# Fitting a Minibinder to a Pseudomonas Integral Membrane Protein

How do you cover a greasy patch when its rim is charged and much of it lies on loops? That was the problem posed by this site on an integral membrane protein from Pseudomonas, where aromatic rings and leucines sat among lysines, arginines and asparagines.

The target sequence: MPLSVVAPAGAQTLLCSVEIQADAPWCPTAVMLTAGQRYFFRASGHWRDWNELHDVNGAAVPKLAPFKRLIRCKAADAEWFTLIGAIDKDRQSYFAIGDGSRWPAGWVAPASGQLRCFANDVRLLYCNNHGAITLQVWS

The starting minibinder, 66 residues long: QDLLLSGFPSEDDIIDFFKDFKASFAKNGEGFSDEGMKDLMRRFLEEALPDEEVESVYARLVEALQ

Backbone model:
Amino acid sequence: MPLSVVAPAGAQTLLCSVEIQADAPWCPTAVMLTAGQRYFFRASGHWRDWNELHDVNGAAVPKLAPFKRLIRCKAADAEWFTLIGAIDKDRQSYFAIGDGSRWPAGWVAPASGQLRCFANDVRLLYCNNHGAITLQVWS
Amino acid sequence: QDLLLSGFPSEDDIIDFFKDFKASFAKNGEGFSDEGMKDLMRRFLEEALPDEEVESVYARLVEALQ
Repeated sequence: MPLSVVAPAGAQTLLCSVEIQADAPWCPTAVMLTAGQRYFFRASGHWRDWNELHDVNGAAVPKLAPFKRLIRCKAADAEWFTLIGAIDKDRQSYFAIGDGSRWPAGWVAPASGQLRCFANDVRLLYCNNHGAITLQVWS
Repeated sequence: QDLLLSGFPSEDDIIDFFKDFKASFAKNGEGFSDEGMKDLMRRFLEEALPDEEVESVYARLVEALQ
């Protein structure tokens, strides 16, 4: 399932194309971020919890609203199963990636470290997640 | 008022959640030992609820899932 091979506007180099597994609480990428550097993202695909399929942008899930305060990334633009990025395993570094379109001018890394990703879910509940999505990172 | 301070999930919400969660393993042909499920439920409640509520909700949850 290929994503576009044409660089996003403002980017020049594809740094990685990687599958991010829904059941991995800290899916590593080969991208070593440099503080101050700008990065661009494209992601696509669907992944699922025990209940529903979600695309990479995730969604509100009314049935799970009472549990929303337990999901790992609590940013206002993050929902259940939004693709989330982190630097190393720093819980203060979480940012929502989704399909990448929320960062049309790129995302400036606030610190250096390894980019890791995960589906936004409750920490203890990854065991019944299924599927993977594809992420590209450009610079 | 509807508050919610914060929205701790109700006991019924928790029971419904775990009934569906447990059923998903059976549907997928996967097993989850009774002791493993009980451990997961306890650890989840310790994160989801105030400390003083955990044991009473756990006891009701275990009974509801029998």

Every structure and every change in binding here was computed, not measured.

At the start, the binder's first helix laid F17 and F21 against target W50 and L125. Its second helix brought F44 to target F67, L70 and V122. Each design made one or more swaps in the template, meaning the best design up to that point.

## 1. E47D + A48G

Shortening neighbouring side chains in the second helix, E47D + A48G, was predicted to be severely damaging. Binder E47 had formed a salt bridge with target R123, and A48 had rested on target L70. The variant could not be placed reliably. Aspartate may have fallen short of the arginine, and glycine may have loosened the helix, but the effects were not separable.

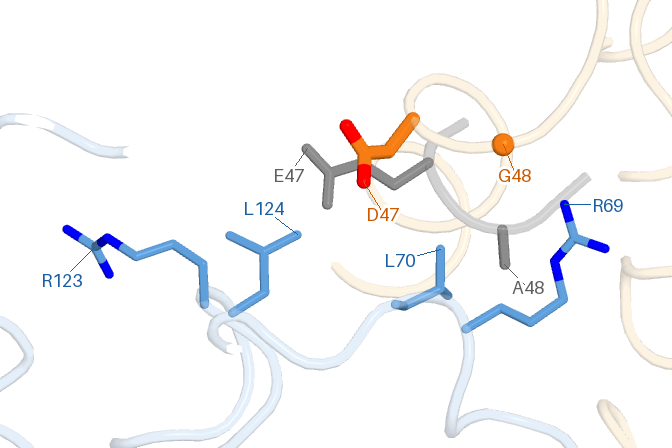
E47D + A48G, with old side chains in gray, new ones in orange, and target R69, L70, R123 and L124 in blue. The close-ups each come from a single predicted structure, whose polar contacts are dashed; a bond that most other predictions lack is treated as absent in the text.

## 2. F17N + E47Y

With F17N + E47Y, predicted affinity was far lower. F17, in the binder's first helix, had nestled among target W50, L64, F67 and L125, oily surroundings for a small amide. Tyrosine at 47 also removed the charge that had paired with target R123. Either loss could explain why no convincing complex emerged.

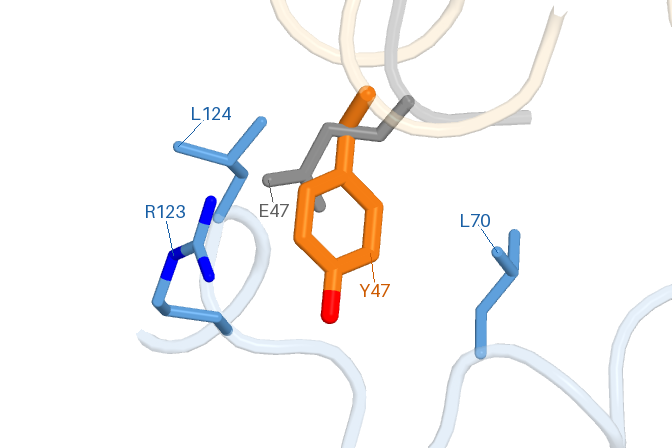
E47Y, laid onto the template's pose, with target L70, R123 and L124.

## 3. G7A + P9R + D13W

G7A + P9R + D13W was expected to reduce affinity sharply. In the binder's opening loop, G7 had grazed target P66 and R69, while P9 had joined D13 of the first helix against target P66 and F67. The new arrangement was uncertain, though bulky replacements plausibly crowded this corner. The starting design remained the template.

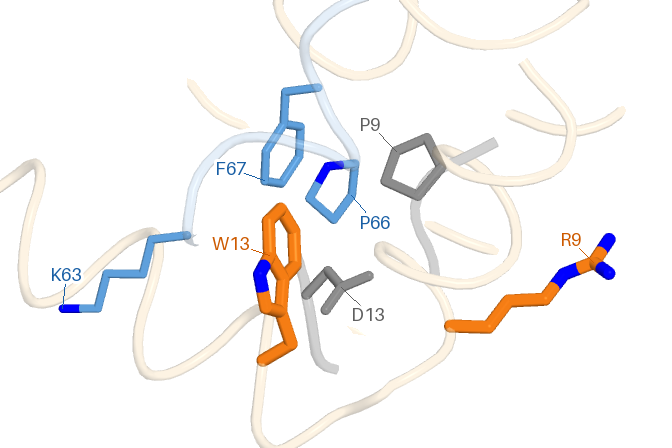
D13W and P9R, overlaid on the template's pose, beside target K63, P66 and F67.

## 4. S6M + E30R

The design carrying the loop swaps S6M + E30R was expected to be a stronger binder, and it became the template. E30 had only brushed target N128 and H130. R30 hydrogen-bonded to the backbone of target C127 and N129 and leaned on H130. Nearby, binder N28 gained a hydrogen bond to that histidine, and binder F21 reached target C127.

Arginine is well suited to donating hydrogen bonds to a loop's exposed carbonyls. Since M6 found no lasting partner, R30 seemed the likelier contributor, although neither swap was tried alone.

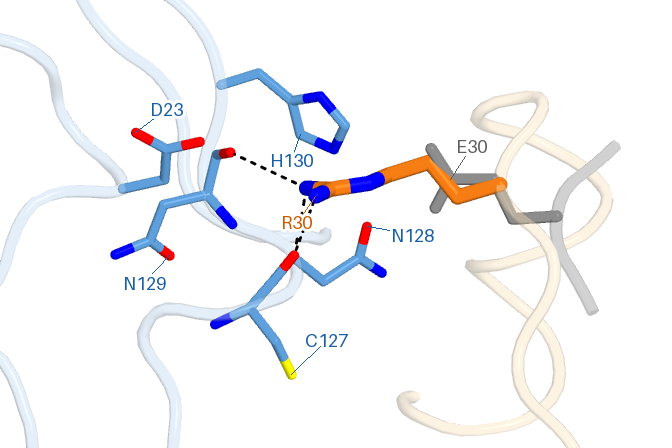
E30R with target D23, C127, N128, N129 and H130.

## 5. I14W + N28Q

In the first helix, I14W + N28Q was predicted to be strongly deleterious. W14 made fuller contact with target F67 than isoleucine had. But Q28 gave up the hydrogen bonds that N28 had made to target R48, H130 and the W50 backbone, and binder R30 lost its backbone bonds too. An extra methylene may have put this polar network out of register, though the tryptophan could have shared the blame.

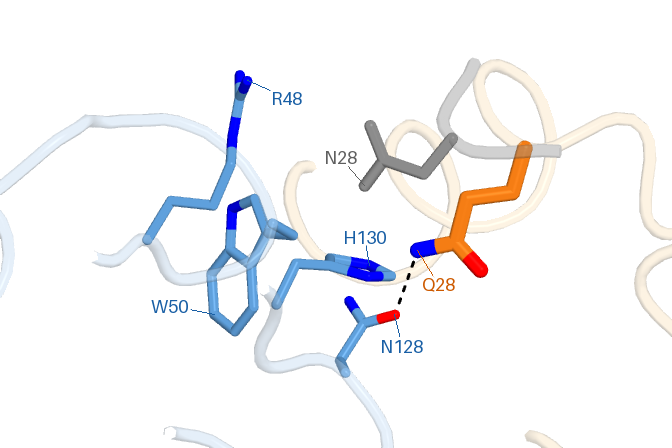
N28Q among target R48, W50, N128 and H130.

## 6. P9F + F21L

P9F + F21L was expected to give a much weaker binder. F21, in the first helix, had spanned target W50, L125, C127 and N128, a stretch that leucine might cover poorly. Replacing P9 also removed a backbone constraint beside target P66 and F67. Without a trustworthy structure for the variant, both explanations stayed tentative.

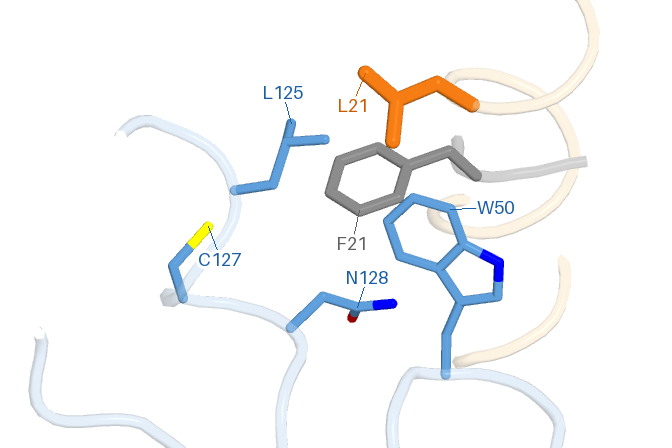
F21L with target W50, L125, C127 and N128.

## 7. G7P + D12E + D13Q

Predicted affinity was higher after G7P + D12E + D13Q, and all three swaps were carried forward. Their own contacts explained little. P7 lost glycine's backbone hydrogen bond to target R69, E12 had no regular partner, and Q13 met target P66 as aspartate had.

The gains lay earlier in the binder's loop, where L3 settled against target K68 and K74, and the L4 backbone bonded to target R69. Proline may have steered the loop into this shape, but its role was not isolated.

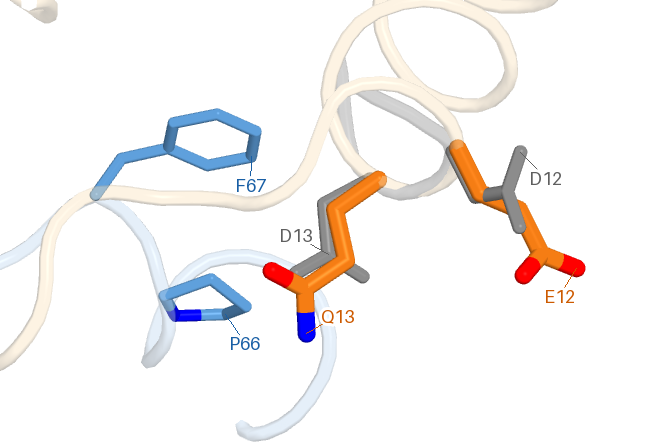
D13Q and D12E, shown with target P66 and F67.

## 8. N28R

On its own, N28R was expected to reduce affinity. Binder N28 had hydrogen-bonded to target R48 and H130. Arginine still lay against the histidine, but lost those bonds and brought positive charge close to R48. Binder R30 also let go of the target N129 backbone. As with glutamine, a longer side chain seemed to disturb a network that asparagine fitted.

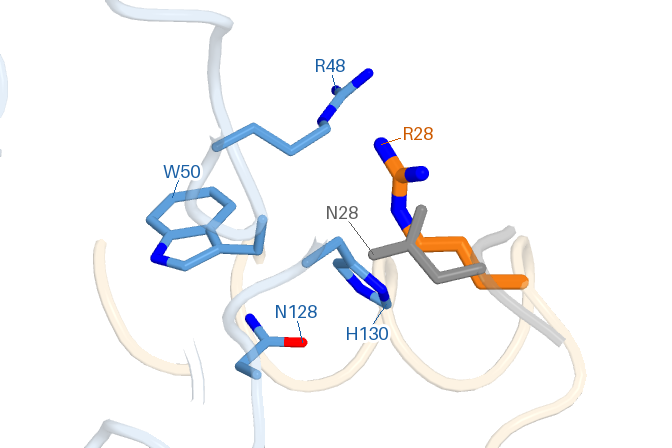
N28R beside target R48, W50, N128 and H130.

## 9. P9W

The single loop swap P9W was predicted to be highly damaging. Proline had sat against target P66 and F67, and with tryptophan no dependable binding mode appeared. Taken with the earlier designs carrying arginine or phenylalanine here, this suggested a need for proline's compact shape or its rigidity.

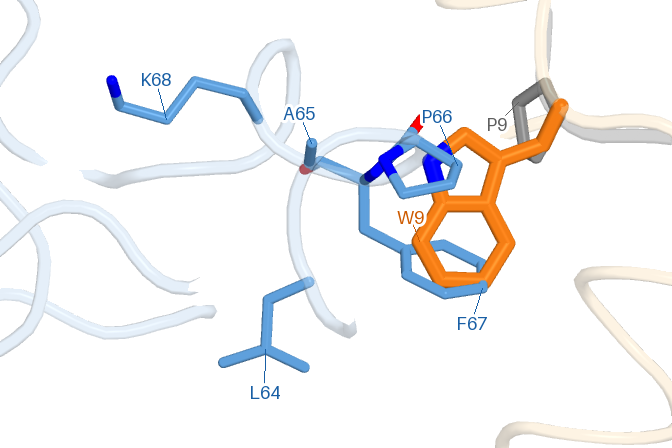
P9W, placed on the template's pose, with target L64, A65, P66, F67 and K68.

## 10. A48L

Predicted affinity was lower with A48L in the second helix. Alanine had touched target L70, and leucine reached F67 as well. Yet binder L4 lost its backbone bond to target R69, and binder M6 lost its contact with the same arginine. The added bulk apparently bought local packing at the opening loop's expense.

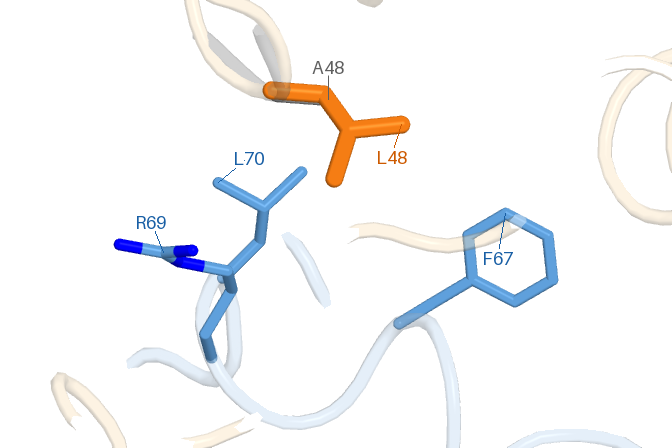
A48L with target F67, R69 and L70.

## 11. K27R

K27R, late in the first helix, was predicted to be beneficial and entered the template. Lysine had made no persistent contact, whereas arginine lightly touched target W50 and N51. Elsewhere, binder D20 traded packing against W50 for a hydrogen bond, I14 engaged target F67, and A48 eased away from target L70. The arginine's own contact was so faint that the benefit may have come through these adjustments.

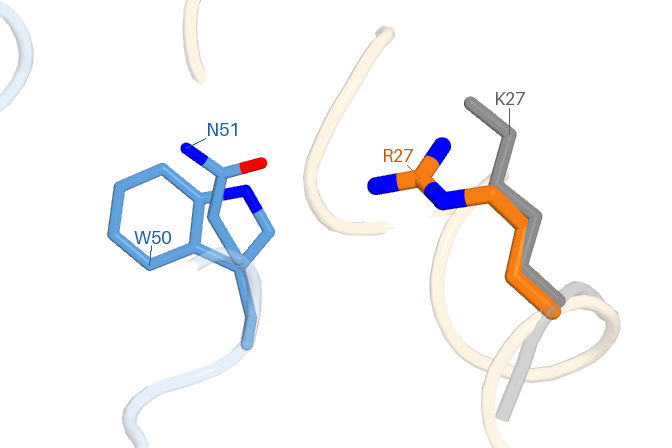
K27R near target W50 and N51.

## 12. L3M + F44L + A48E

A far weaker binder was expected from L3M + F44L + A48E. Binder L3 had lain against target K68 and K74, while F44 had filled the space among target F67, L70, V122 and L125. The variant's placement was unresolved. Leucine at 44 may have left a gap, and glutamate at 48 would have put a charge beside the target's greasy L70.

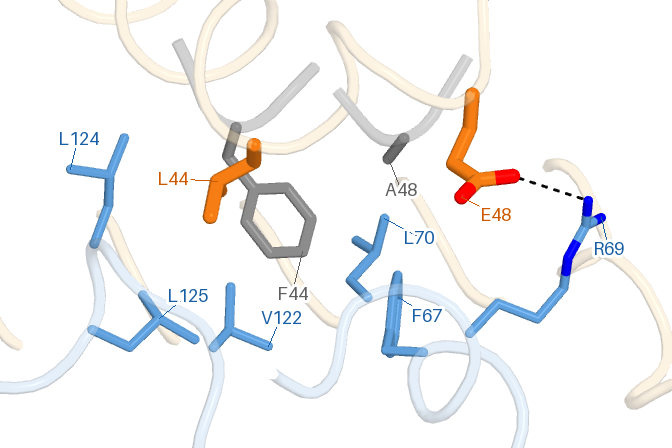
F44L and A48E with target F67, R69, L70, V122, L124 and L125.

## 13. L3H

L3H, near the binder's N-terminus, was predicted to be deleterious. Leucine had contacted target K68 and K74, but histidine held on to neither, and the bond from the binder's L4 backbone to target R69 disappeared. Lysines have long hydrocarbon stems, and those probably suited leucine better than a polar ring.

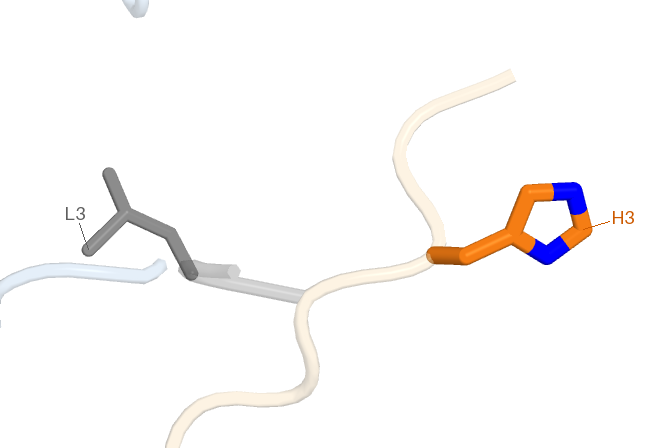
L3H, with the old binder laid onto the new pose.

## 14. M6L + F17L + F32R

Together, M6L + F17L + F32R were expected to reduce affinity. L6 preserved methionine's contacts with target K68 and R69. L17 kept target W50 and F67 but no longer reached L64 or L125, and in the loop between the helices, R32 merely skimmed target C127, where phenylalanine had rested. Hydrogen bonds from binder D20 to target W50 and binder N28 to target R48 also went. Thinner hydrophobic coverage was a plausible cause.

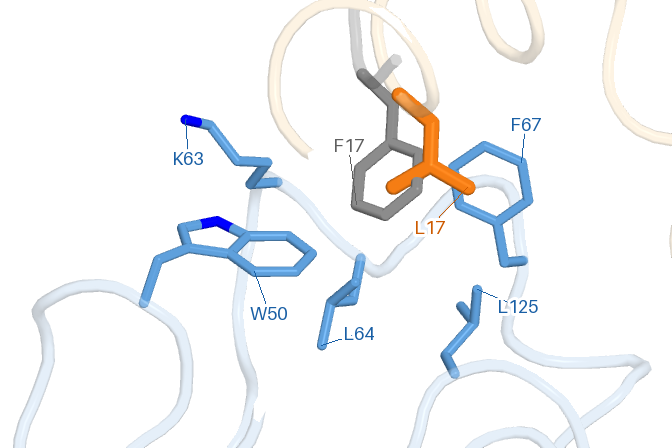
F17L among target W50, K63, L64, F67 and L125.

## 15. S24L + L40F + A48V

Predicted affinity was much lower for S24L + L40F + A48V. In the first helix, S24 had tucked against target W50 and hydrogen-bonded to N128, which a leucine side chain cannot do. In the second, L40 had met target L124, and A48 had lain near target L70. Every swap added bulk, so crowding may explain why no credible docking was found.

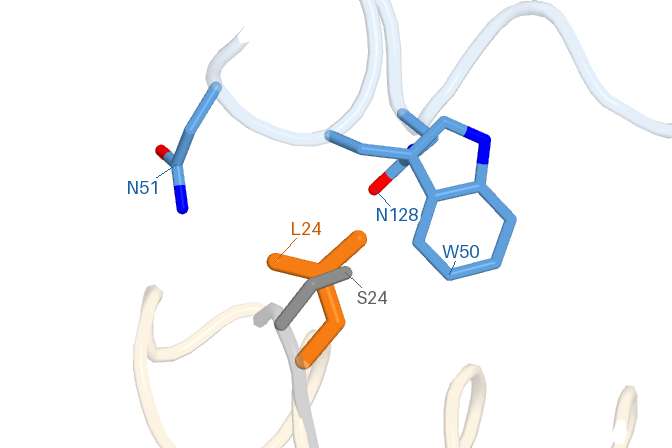
S24L with target W50, N51 and N128.

## 16. F17L + N28R

The pairing F17L + N28R was predicted to be damaging. L17 again fell short of target L64 and L125. R28 bonded to target N128 but lacked asparagine's bonds to R48, H130 and the W50 backbone. Binder R27 gained a hydrogen bond to target N51, seemingly too little compensation, as binder R30 also released the backbone of target C127 and N129.

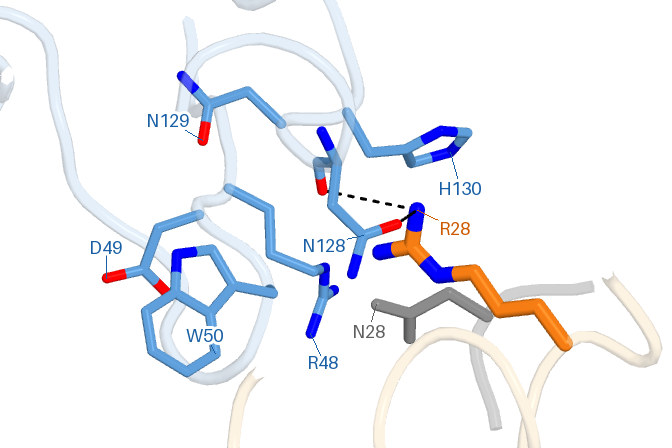
N28R with target R48, D49, W50, N128, N129 and H130.

## 17. L3E

L3E was expected to make a weaker binder. Glutamate might look a natural partner for target K68 and K74, yet it formed no stable contact where leucine had touched both. Binder L4 lost its backbone bond to target R69, and I14 slipped off target F67. As with histidine, the likely lesson was that this position relied on nonpolar contact.

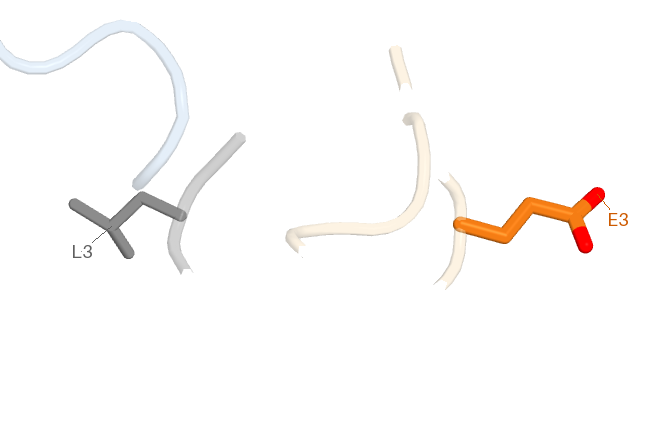
L3E, with the previous binder superimposed on the new pose.

## What this target wants from a binder

The best design overall was design 11, which carried S6M + G7P + D12E + D13Q + K27R + E30R. Its predicted affinity was far higher than the starting design's, and its interface was modelled with confidence.

Its sequence: QDLLLMPFPSEEQIIDFFKDFKASFARNGRGFSDEGMKDLMRRFLEEALPDEEVESVYARLVEALQ

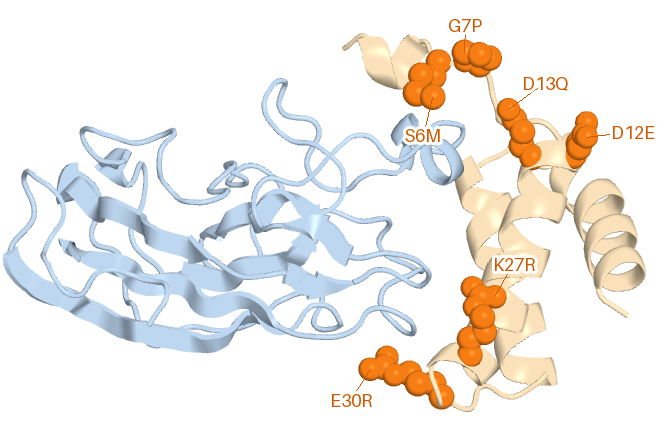
The whole final complex, with the target in pale blue, the binder in pale orange and side chains that differ from the start as orange spheres.

The predictions favored an aromatic centre, with binder F17, F21 and F44 covering the target surface around W50, F67 and L125, although those positions were only changed alongside others. In the opening loop, they favored a nonpolar L3 against the target's lysines, a compact P9 beside target P66 and F67, and a backbone placed to bond with target R69.

Around that centre, the preferred design used polar groups of well-matched reach: small S24 and N28 near target N128 and H130, arginines at 27 and 30, and acidic D20 and E47 opposite target K63 and R123.

The predictions argued against shrinking the central aromatics, lengthening binder residue 28, adding bulk at 9 or 48, or making residue 3 polar. Above all, they favored side chains that fitted locally while preserving the hydrogen bonds to target R69 and to the target loop from C127 to H130.